The target is an SCP domain-containing protein from Pleuronectoidei, or possibly one domain of it: LTDLRRFLEAHNSYRKLHGAPPLALSSELNATAQKWADRLLALGLMNHSDTKDGENIYTVLKSEQLTAKEAVDSWYSEVKDYNWNNPGLKSNTGHFTQVVWKETTQLGVGVATVGTRSYVVAQYRPAGNMTMPGKFESNVLRQGKGKQHFREYTFSFFWLLFFNLGYNDSLSVVFTDTRW

The starting design is a 67-residue minibinder: MKRLRVREIEIEMDADGRTFEEFDEEVKRIVARIARELGEEDDPNVRYRVNVRVRDPGGRPIYMRLD

Backbone model:
Amino acid sequence: LTDLRRFLEAHNSYRKLHGAPPLALSSELNATAQKWADRLLALGLMNHSDTKDGENIYTVLKSEQLTAKEAVDSWYSEVKDYNWNNPGLKSNTGHFTQVVWKETTQLGVGVATVGTRSYVVAQYRPAGNMTMPGKFESNVLRQGKGKQHFREYTFSFFWLLFFNLGYNDSLSVVFTDTRW
Amino acid sequence: MKRLRVREIEIEMDADGRTFEEFDEEVKRIVARIARELGEEDDPNVRYRVNVRVRDPGGRPIYMRLD
């Protein structure tokens, strides 16, 4: 078992910012998450499992050792795109909303690494991202009324938003797969 | 003293049976094209941070990072 407490701590830091109670590790979810992480690594797959629990997956190719912080930070970074005036499930914010989902109480984490390739699977119970009316509003809470400081936007972030790789409406470097 | 510029690229792709290696190769081609179009192919003061969301057959995304 890798040091799964660091994943828990990273989740709970973000959850505290959003008024969500802390998660607790579940040995059952650790086991199922680990089995899926091992399978993804062995087969080189890019698939969610068929669990009914919530699930976030992070994969990375890097020479440095994987950290819990980088995985959770990556999922949480989607907060920048969340539309607080129109809460709901979207593909570009679903990792963030699961991290801070108020009603979720349990976390399991599996980590699989070979060489420079790593997979992290996190599973959440009860599952977040439920689309029944009112669920996003009650489960994905704003940080307090204080505004984030925008001085910390870098030129790279600000530049990407304005220059959308030459596509003025939105960047959709959508590599639509044409396998069909 | 020059500062390192980090450009952030966000990509959304369908999994559609491809392996991690196939995604990695495609992402590298995209980044190379972007760097070429921006005149930054060999600029040591520019790095690209690439965030990829890969949609599985059920439409659920997986977060992939290439630094």
């Amino acid at each position: 078992l890798t040091d799964l407490r660091r994943f828990l701590e990273a989740h709970n830091s973000y959850r505290k910012l959003h008024g969500a109670p802390p998660l607790a590790l579940s040995s059952e979810l650790n086991a199922t998450a680990q089995k899926w992480a091992d399978r993804l690594l062995a087969l080189g797959l890019m698939n969610h499992s068929d669990t009914k629990d919530g699930e976030n997956i992070y994969t990375v190719l890097k020479s440095e050792q994987l950290t819990a912080k980088e995985a959770v930070d990556s999922w949480y970074s989607e907060v920048k795109d969340y539309n607080w005036n129109n809460p709901g499930l979207k593909s570009n914010t679903g990792h963030f909303t699961q991290v801070v989902w108020k009603e979720t109480t349990q976390l399991g984490v599996g980590v699989a690494t070979v060489g420079t390739r790593s997979y992290v699977v996190a599973q959440y119970r009860p599952a977040g991202n439920m689309t029944m009316p009112g669920k996003f509003e009650s489960n994905v809470l704003r940080q307090g009324k204080g505004k984030q400081h925008f001085r910390e936007y870098t030129f790279s972030f600000f530049w990407l938003l304005f220059f959308n790789l030459g596509y003025n409406d939105s960047l959709s470097v959508v590599f639509t797969d044409t396998r069909w | 003293m020059k500062r390192l510029r980090v450009r952030e690229i966000e990509i959304e792709m369908d999994a559609d049976g491809r392996t991690f290696e196939e995604f990695d190769e495609e992402v590298k081609r995209i980044v190379a094209r972007i760097a070429r179009e921006l005149g930054e192919e060999d600029d040591p003061n520019v790095r690209y941070r690439v965030n990829v969301r890969v949609r599985d057959p059920g439409g659920r995304p997986i977060y992939m990072r290439l630094d």

In the starting model, the binder's third strand pairs with the target strand carrying I57, Y58 and T59. Nearby, the target loop containing G44, M46 and H48 meets the binder's first helix and its second and third strands. Target residues S74, E78, H95 and R117 also border the site. All structures and effects here are predictions, and none comes from measurement.

Each trial makes one substitution in the working design, which is the best variant so far and changes only when a substitution improves on it.

## Trial 1: R53G

What happens when R53, in the binder's second strand, becomes glycine?

Result: Predicted binding is weaker. The arginine forms a salt bridge with target E78 and rests against target N92, whereas the glycine variant cannot be placed reliably on the target. Losing those contacts probably matters, and glycine may also loosen the strand.

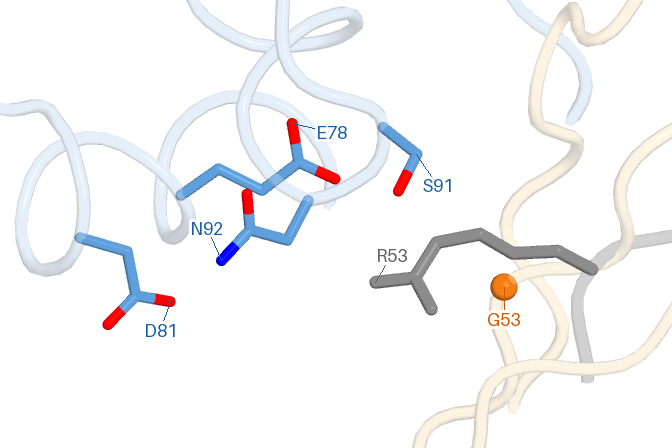
R53G beside target E78, D81, S91 and N92, with the old side chain gray, the new residue orange and the target residues blue. The close-ups each come from a single predicted structure, whose polar contacts are dashed; the text follows the consensus of the predictions, so the two can differ.

## Trial 2: Y63L

How does leucine compare with tyrosine at position 63, in the binder's third strand?

Result: Y63L is predicted to be advantageous and joins the working design. Both residues make backbone hydrogen bonds with target I57 and T59 and touch S74 and H95, but leucine trades contact with target Y58 for W75. Its compact, nonpolar side chain may fit better between the target's strand and helices.

Elsewhere, binder L66 and D67 gain contacts with target L61. Binder E10 loses a salt bridge with target K80 but escapes the like charge of D81, and binder E12 loses a hydrogen bond to target S91.

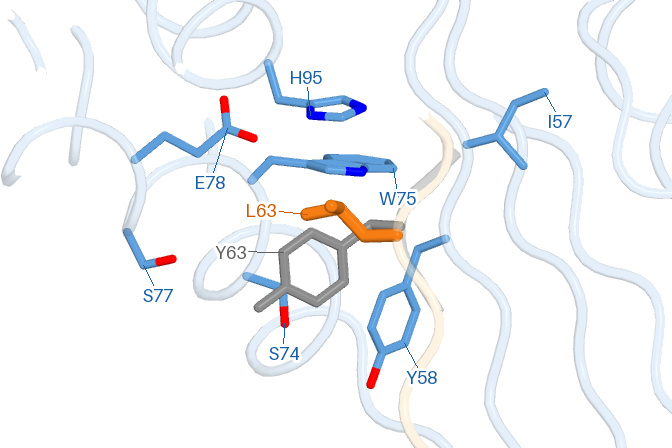
Y63L among target I57, Y58, S74, W75 and H95.

## Trial 3: E12D

What does shortening E12 to aspartate do in the binder's first strand?

Result: Predicted binding is about the same, so E12 stays. In the working design, its backbone pairs with target S172. Aspartate preserves that pairing and adds a hydrogen bond to the same serine, with no evident benefit.

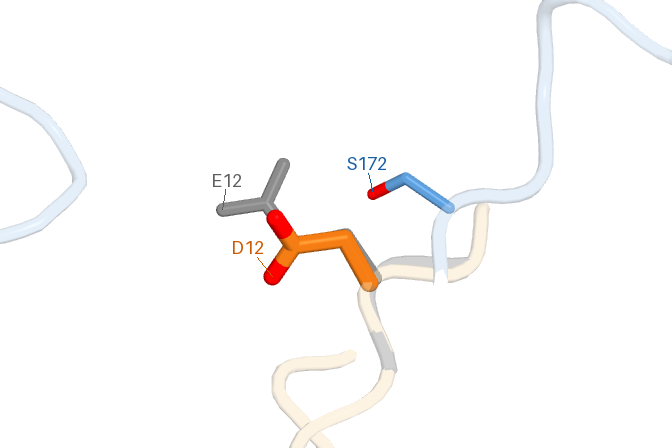
E12D next to target S172.

## Trial 4: L63D

How does the binder fare with aspartate in place of L63 in its third strand?

Result: It is predicted to bind far worse. Leucine nestles against target S74, W75 and H95, while aspartate leaves the complex without a dependable model. The likely cost is burying a charge where a nonpolar side chain sat.

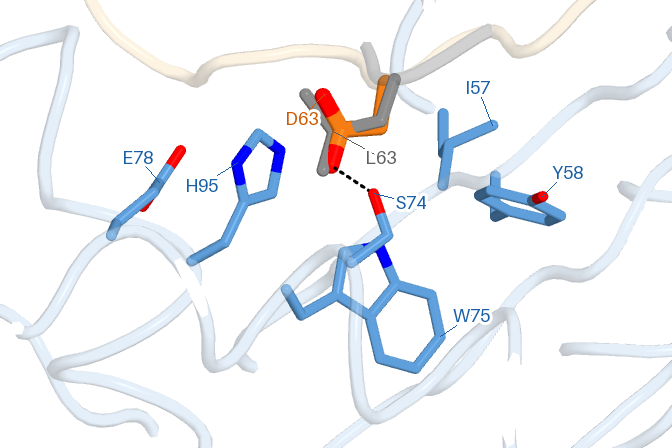
L63D with target S74, W75, E78 and H95.

## Trial 5: R5P

What follows when proline replaces R5, early in the binder's first strand?

Result: R5P is predicted to be tolerated, without a gain. A salt bridge with target D177 gives way to packing against target R179, whose positive charge now also lies near binder R7. This salt bridge appears dispensable.

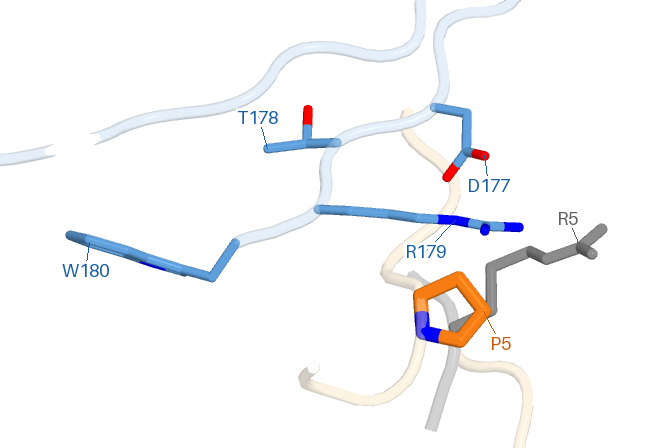
R5P near target D177, T178, R179 and W180.

## Trial 6: R18H

What is the effect of histidine in place of R18, in a binder loop?

Result: The predicted effect is negative. Arginine only grazes target G44, and histidine only grazes G44 and L45. Binder D67 also loses its backbone hydrogen bond with target L61, but the local contacts do not explain the decline.

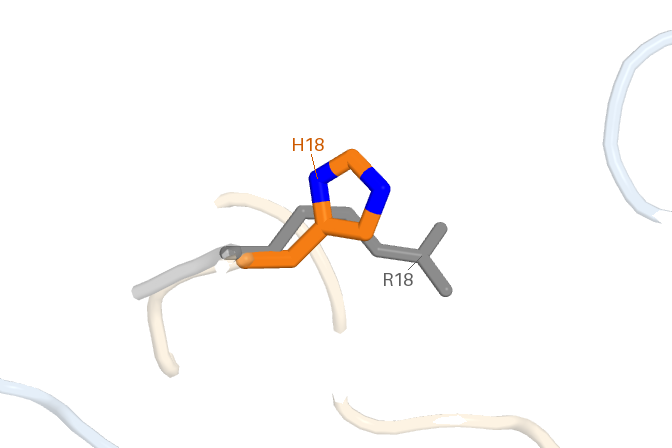
R18H, with no target residue near enough to show.

## Trial 7: D56W

How does tryptophan serve in place of D56, in the binder's second strand?

Result: D56W is predicted to be harmful. Aspartate touches target H48 and hydrogen-bonds to its backbone; tryptophan lies against N47 and H48 without that bond. Binder P61 also loses its hydrogen bond to H48, while binder R60 rearranges and bonds to target H48 and N56. The new contacts apparently do not make up for the original polar arrangement.

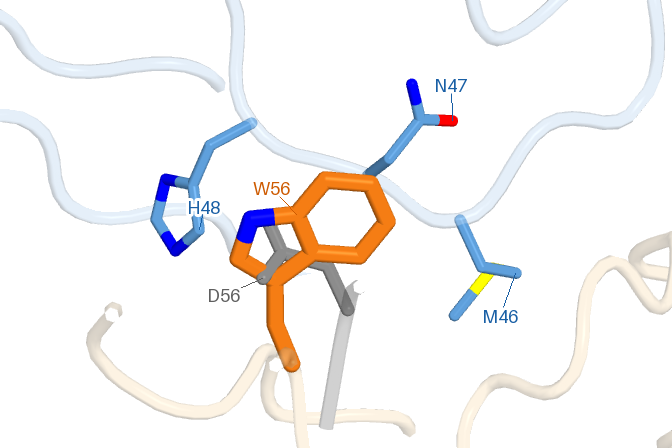
D56W alongside target M46, N47 and H48.

## Trial 8: E21D

What happens when E21, in the binder's first helix, is shortened to aspartate?

Result: Predicted binding is stronger, and E21D is carried forward. Although glutamate pairs with target R117 in the starting model, it has no consistent target contact in the working design. Aspartate makes that salt bridge, perhaps because its shorter, less flexible side chain holds the charge in place.

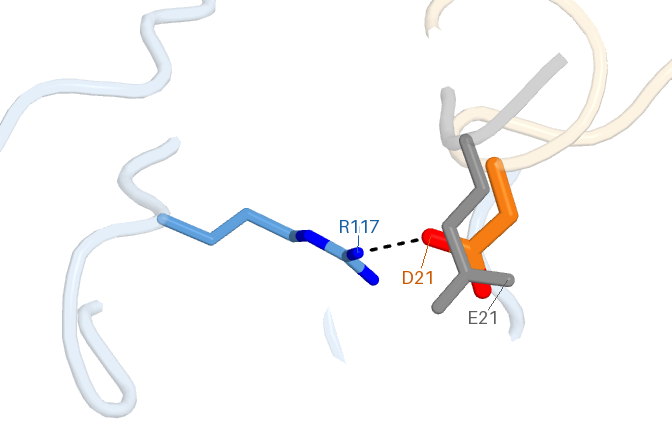
E21D beside target R117.

## Trial 9: I62V

What comes of changing I62, in the binder's third strand, to valine?

Result: I62V is predicted to be highly damaging. Isoleucine fits against target M46, N47, H48 and I57, and with valine no trustworthy bound arrangement emerges. Valine is just one carbon smaller, which suggests that this space needs to be filled closely.

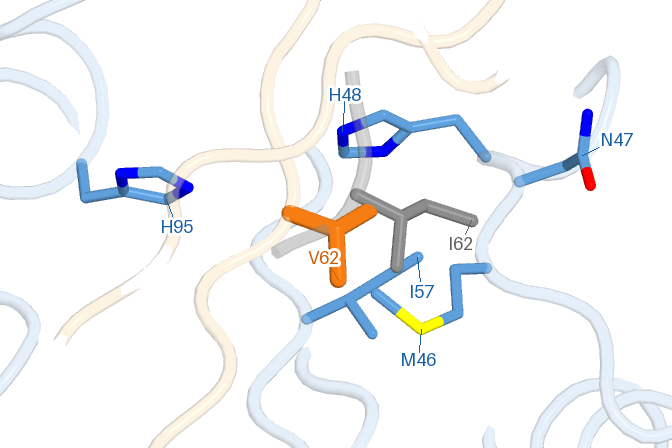
I62V among target M46, N47, H48, I57 and H95.

## Trial 10: F23I

How does isoleucine compare with F23 in the binder's first helix?

Result: The variant is predicted to bind far better and becomes the working design. Both side chains touch target M46, and binder D56 gains contact with target N47. A smaller aliphatic residue may let this target loop settle more comfortably than a ring does, though the contacts alone do not explain so large a gain.

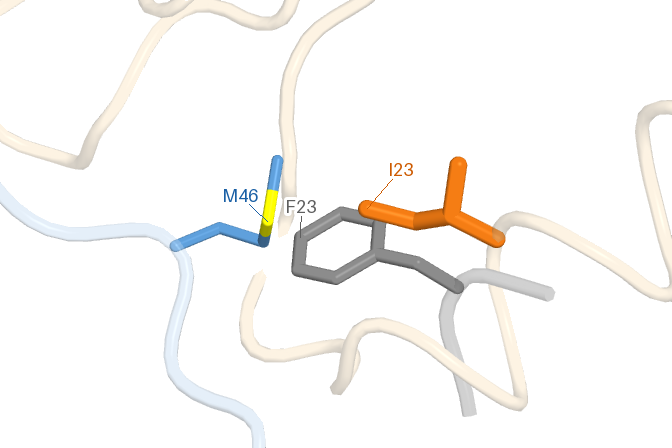
F23I next to target M46.

## Trial 11: D24L

What does leucine do in place of D24, also in the binder's first helix?

Result: The predicted effect is neutral, so D24 remains. Leucine turns a glancing contact with target L61 into packing, but the binder shifts and its F20 loses contact with L61. The gain and loss may cancel.

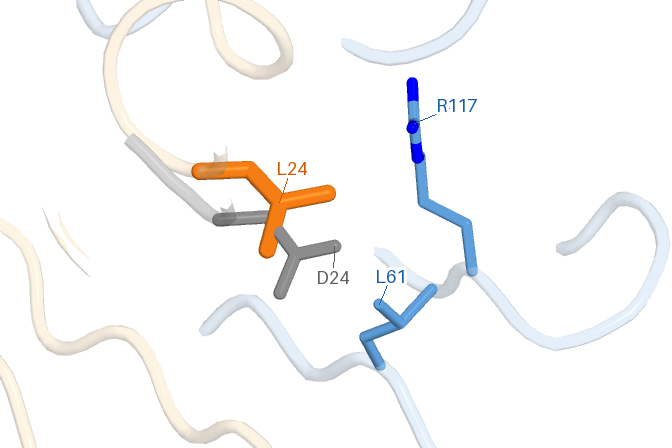
D24L near target L61 and R117.

## Trial 12: L66I

What if L66, in the binder's third strand, becomes its isomer isoleucine?

Result: L66I is predicted to be harmless but no improvement. Either side chain rests on target L61, although binder D67 no longer touches target K62. This spot seems to accept either branching pattern.

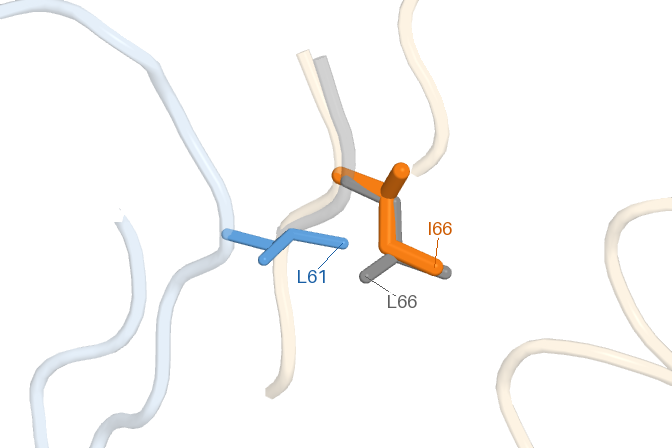
L66I beside target L61.

## Trial 13: V54F

How does the binder respond when V54, in its second strand, becomes phenylalanine?

Result: Predicted binding is much weaker. Both residues contact target M46, but binder D56 loses its packing with target N47 and its hydrogen bond to the H48 backbone, while binder R60 gains a bond to H48. The larger ring probably crowds this target loop.

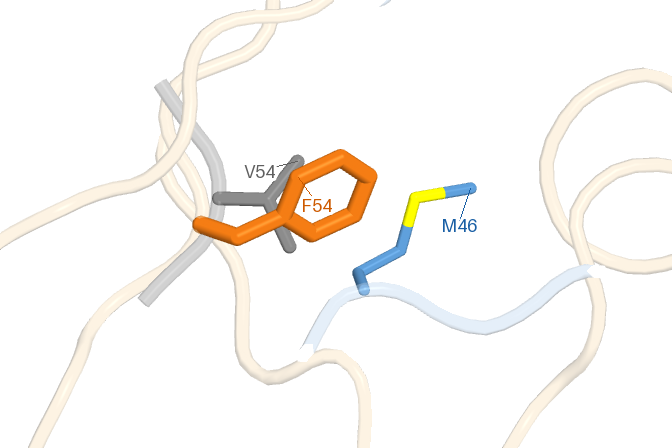
V54F with target M46.

## Trial 14: E8D

What is the effect of aspartate at E8, in the binder's first strand?

Result: Predicted binding is essentially unchanged, and E8 stays. The backbone pairing with target T176 persists. New hydrogen bonds from binder D8 and V6 to target T178, and packing of binder R5 against target D177, bring no clear advantage.

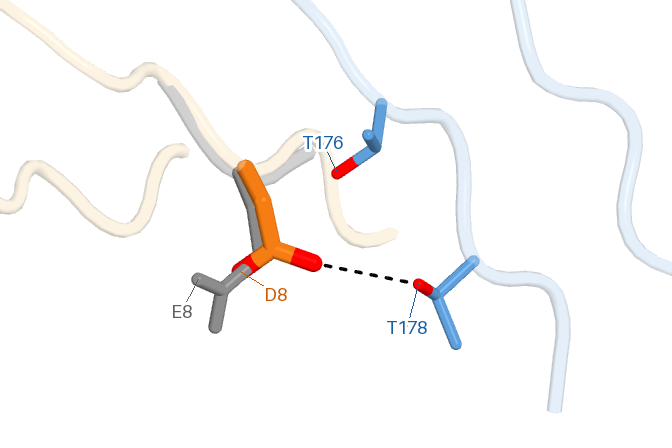
E8D near target T176 and T178.

## Trial 15: F20Q

What happens when glutamine replaces F20, in the binder's first helix?

Result: The variant is predicted to bind worse. Both residues make a backbone hydrogen bond with target G44 and touch G44 and R117. Glutamine gives up the ring's contacts with target T59 and L61 for M46 and Y119, including a hydrogen bond to Y119. The salt bridge with target R117 also moves from binder D21 to D24. Nonpolar coverage seems worth more here than the added polar bond.

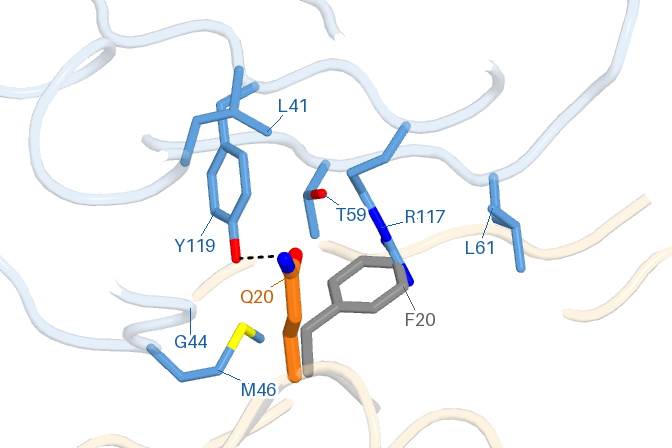
F20Q among target G44, M46, T59, L61, R117 and Y119.

## Trial 16: I23L

How does leucine compare with I23 in the same binder helix?

Result: I23L is predicted to be tolerated, with no gain, so I23 remains. Both touch target M46. Since leucine matches isoleucine, which outperforms phenylalanine, moderate size and aliphatic character probably matter more than exact shape.

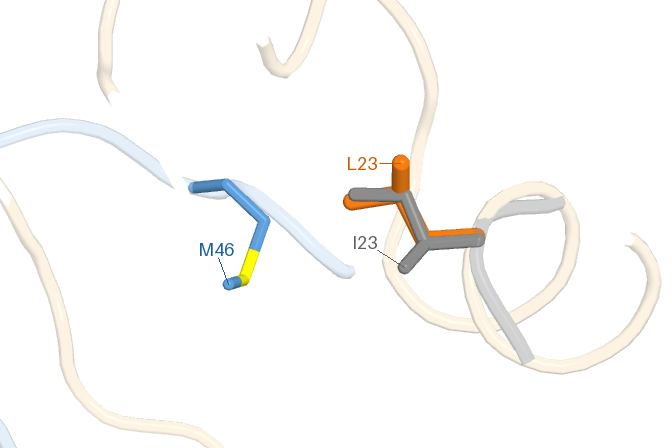
I23L beside target M46.

## Trial 17: E8L

What follows when E8, in the binder's first strand, becomes nonpolar leucine?

Result: E8L is predicted to be neither helpful nor harmful. Leucine keeps the backbone hydrogen bond with target T176, as glutamate and aspartate do, suggesting that this position works mainly through its main chain.

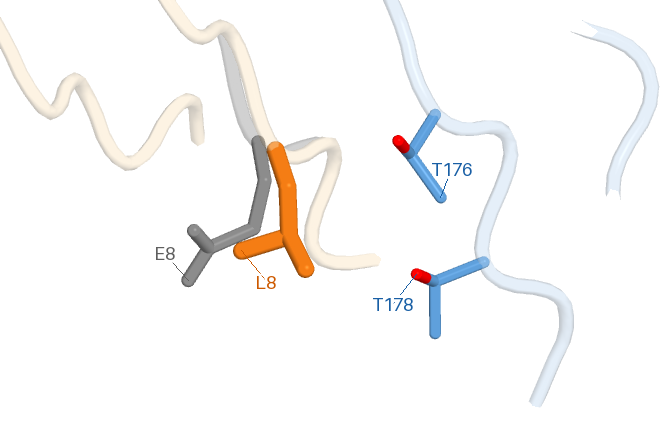
E8L with target T176 and T178.

## Trial 18: T19L

What does leucine do in place of T19, in the loop before the binder's first helix?

Result: Predicted binding stays about level, and T19 is retained. Threonine brushes target L43, G44 and M46, whereas leucine sits against G44 and L45. The closer contact apparently adds little.

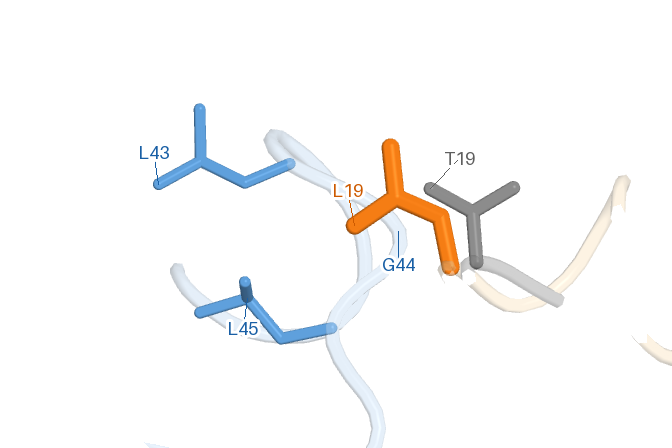
T19L near target L43, G44 and L45.

The best design overall carries Y63L, E21D and F23I and is predicted to bind far better than the start: MKRLRVREIEIEMDADGRTFDEIDEEVKRIVARIARELGEEDDPNVRYRVNVRVRDPGGRPILMRLD

Its interface is modelled with confidence. The binder's third strand pairs with target I57, T59 and L61, and its first strand pairs with target S170, S172, V174 and T176.

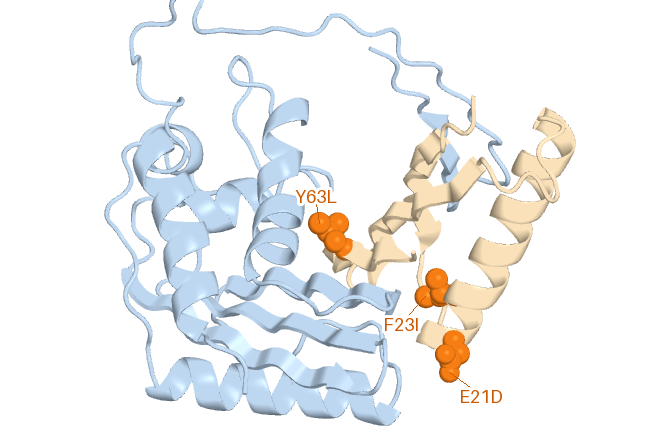
The final complex, with the target pale blue, the binder pale orange and the side chains that differ from the start as orange spheres.

For this target, the predictions favor strand pairing supported by closely fitted nonpolar side chains. On the binder, that means isoleucine at 62 against target M46, N47, H48 and I57, and leucine at 63 against target S74, W75 and H95. Around target M46, they favor isoleucine or leucine at binder position 23 and a compact valine at 54. Phenylalanine suits binder position 20, over target T59 and L61.

The favored polar contacts join binder D21 to target R117, binder R53 to target E78, and binder D56 to the target H48 backbone. Arginine is also preferred to histidine at binder position 18, for unclear reasons. Binder positions 5, 8, 12, 19, 24 and 66 accept the substitutions tried without predicted gain. The predictions argue against aromatic bulk at 23, 54, 56 or 63, a negative charge at 63, a smaller residue at 62, glycine at 53 and glutamine at 20.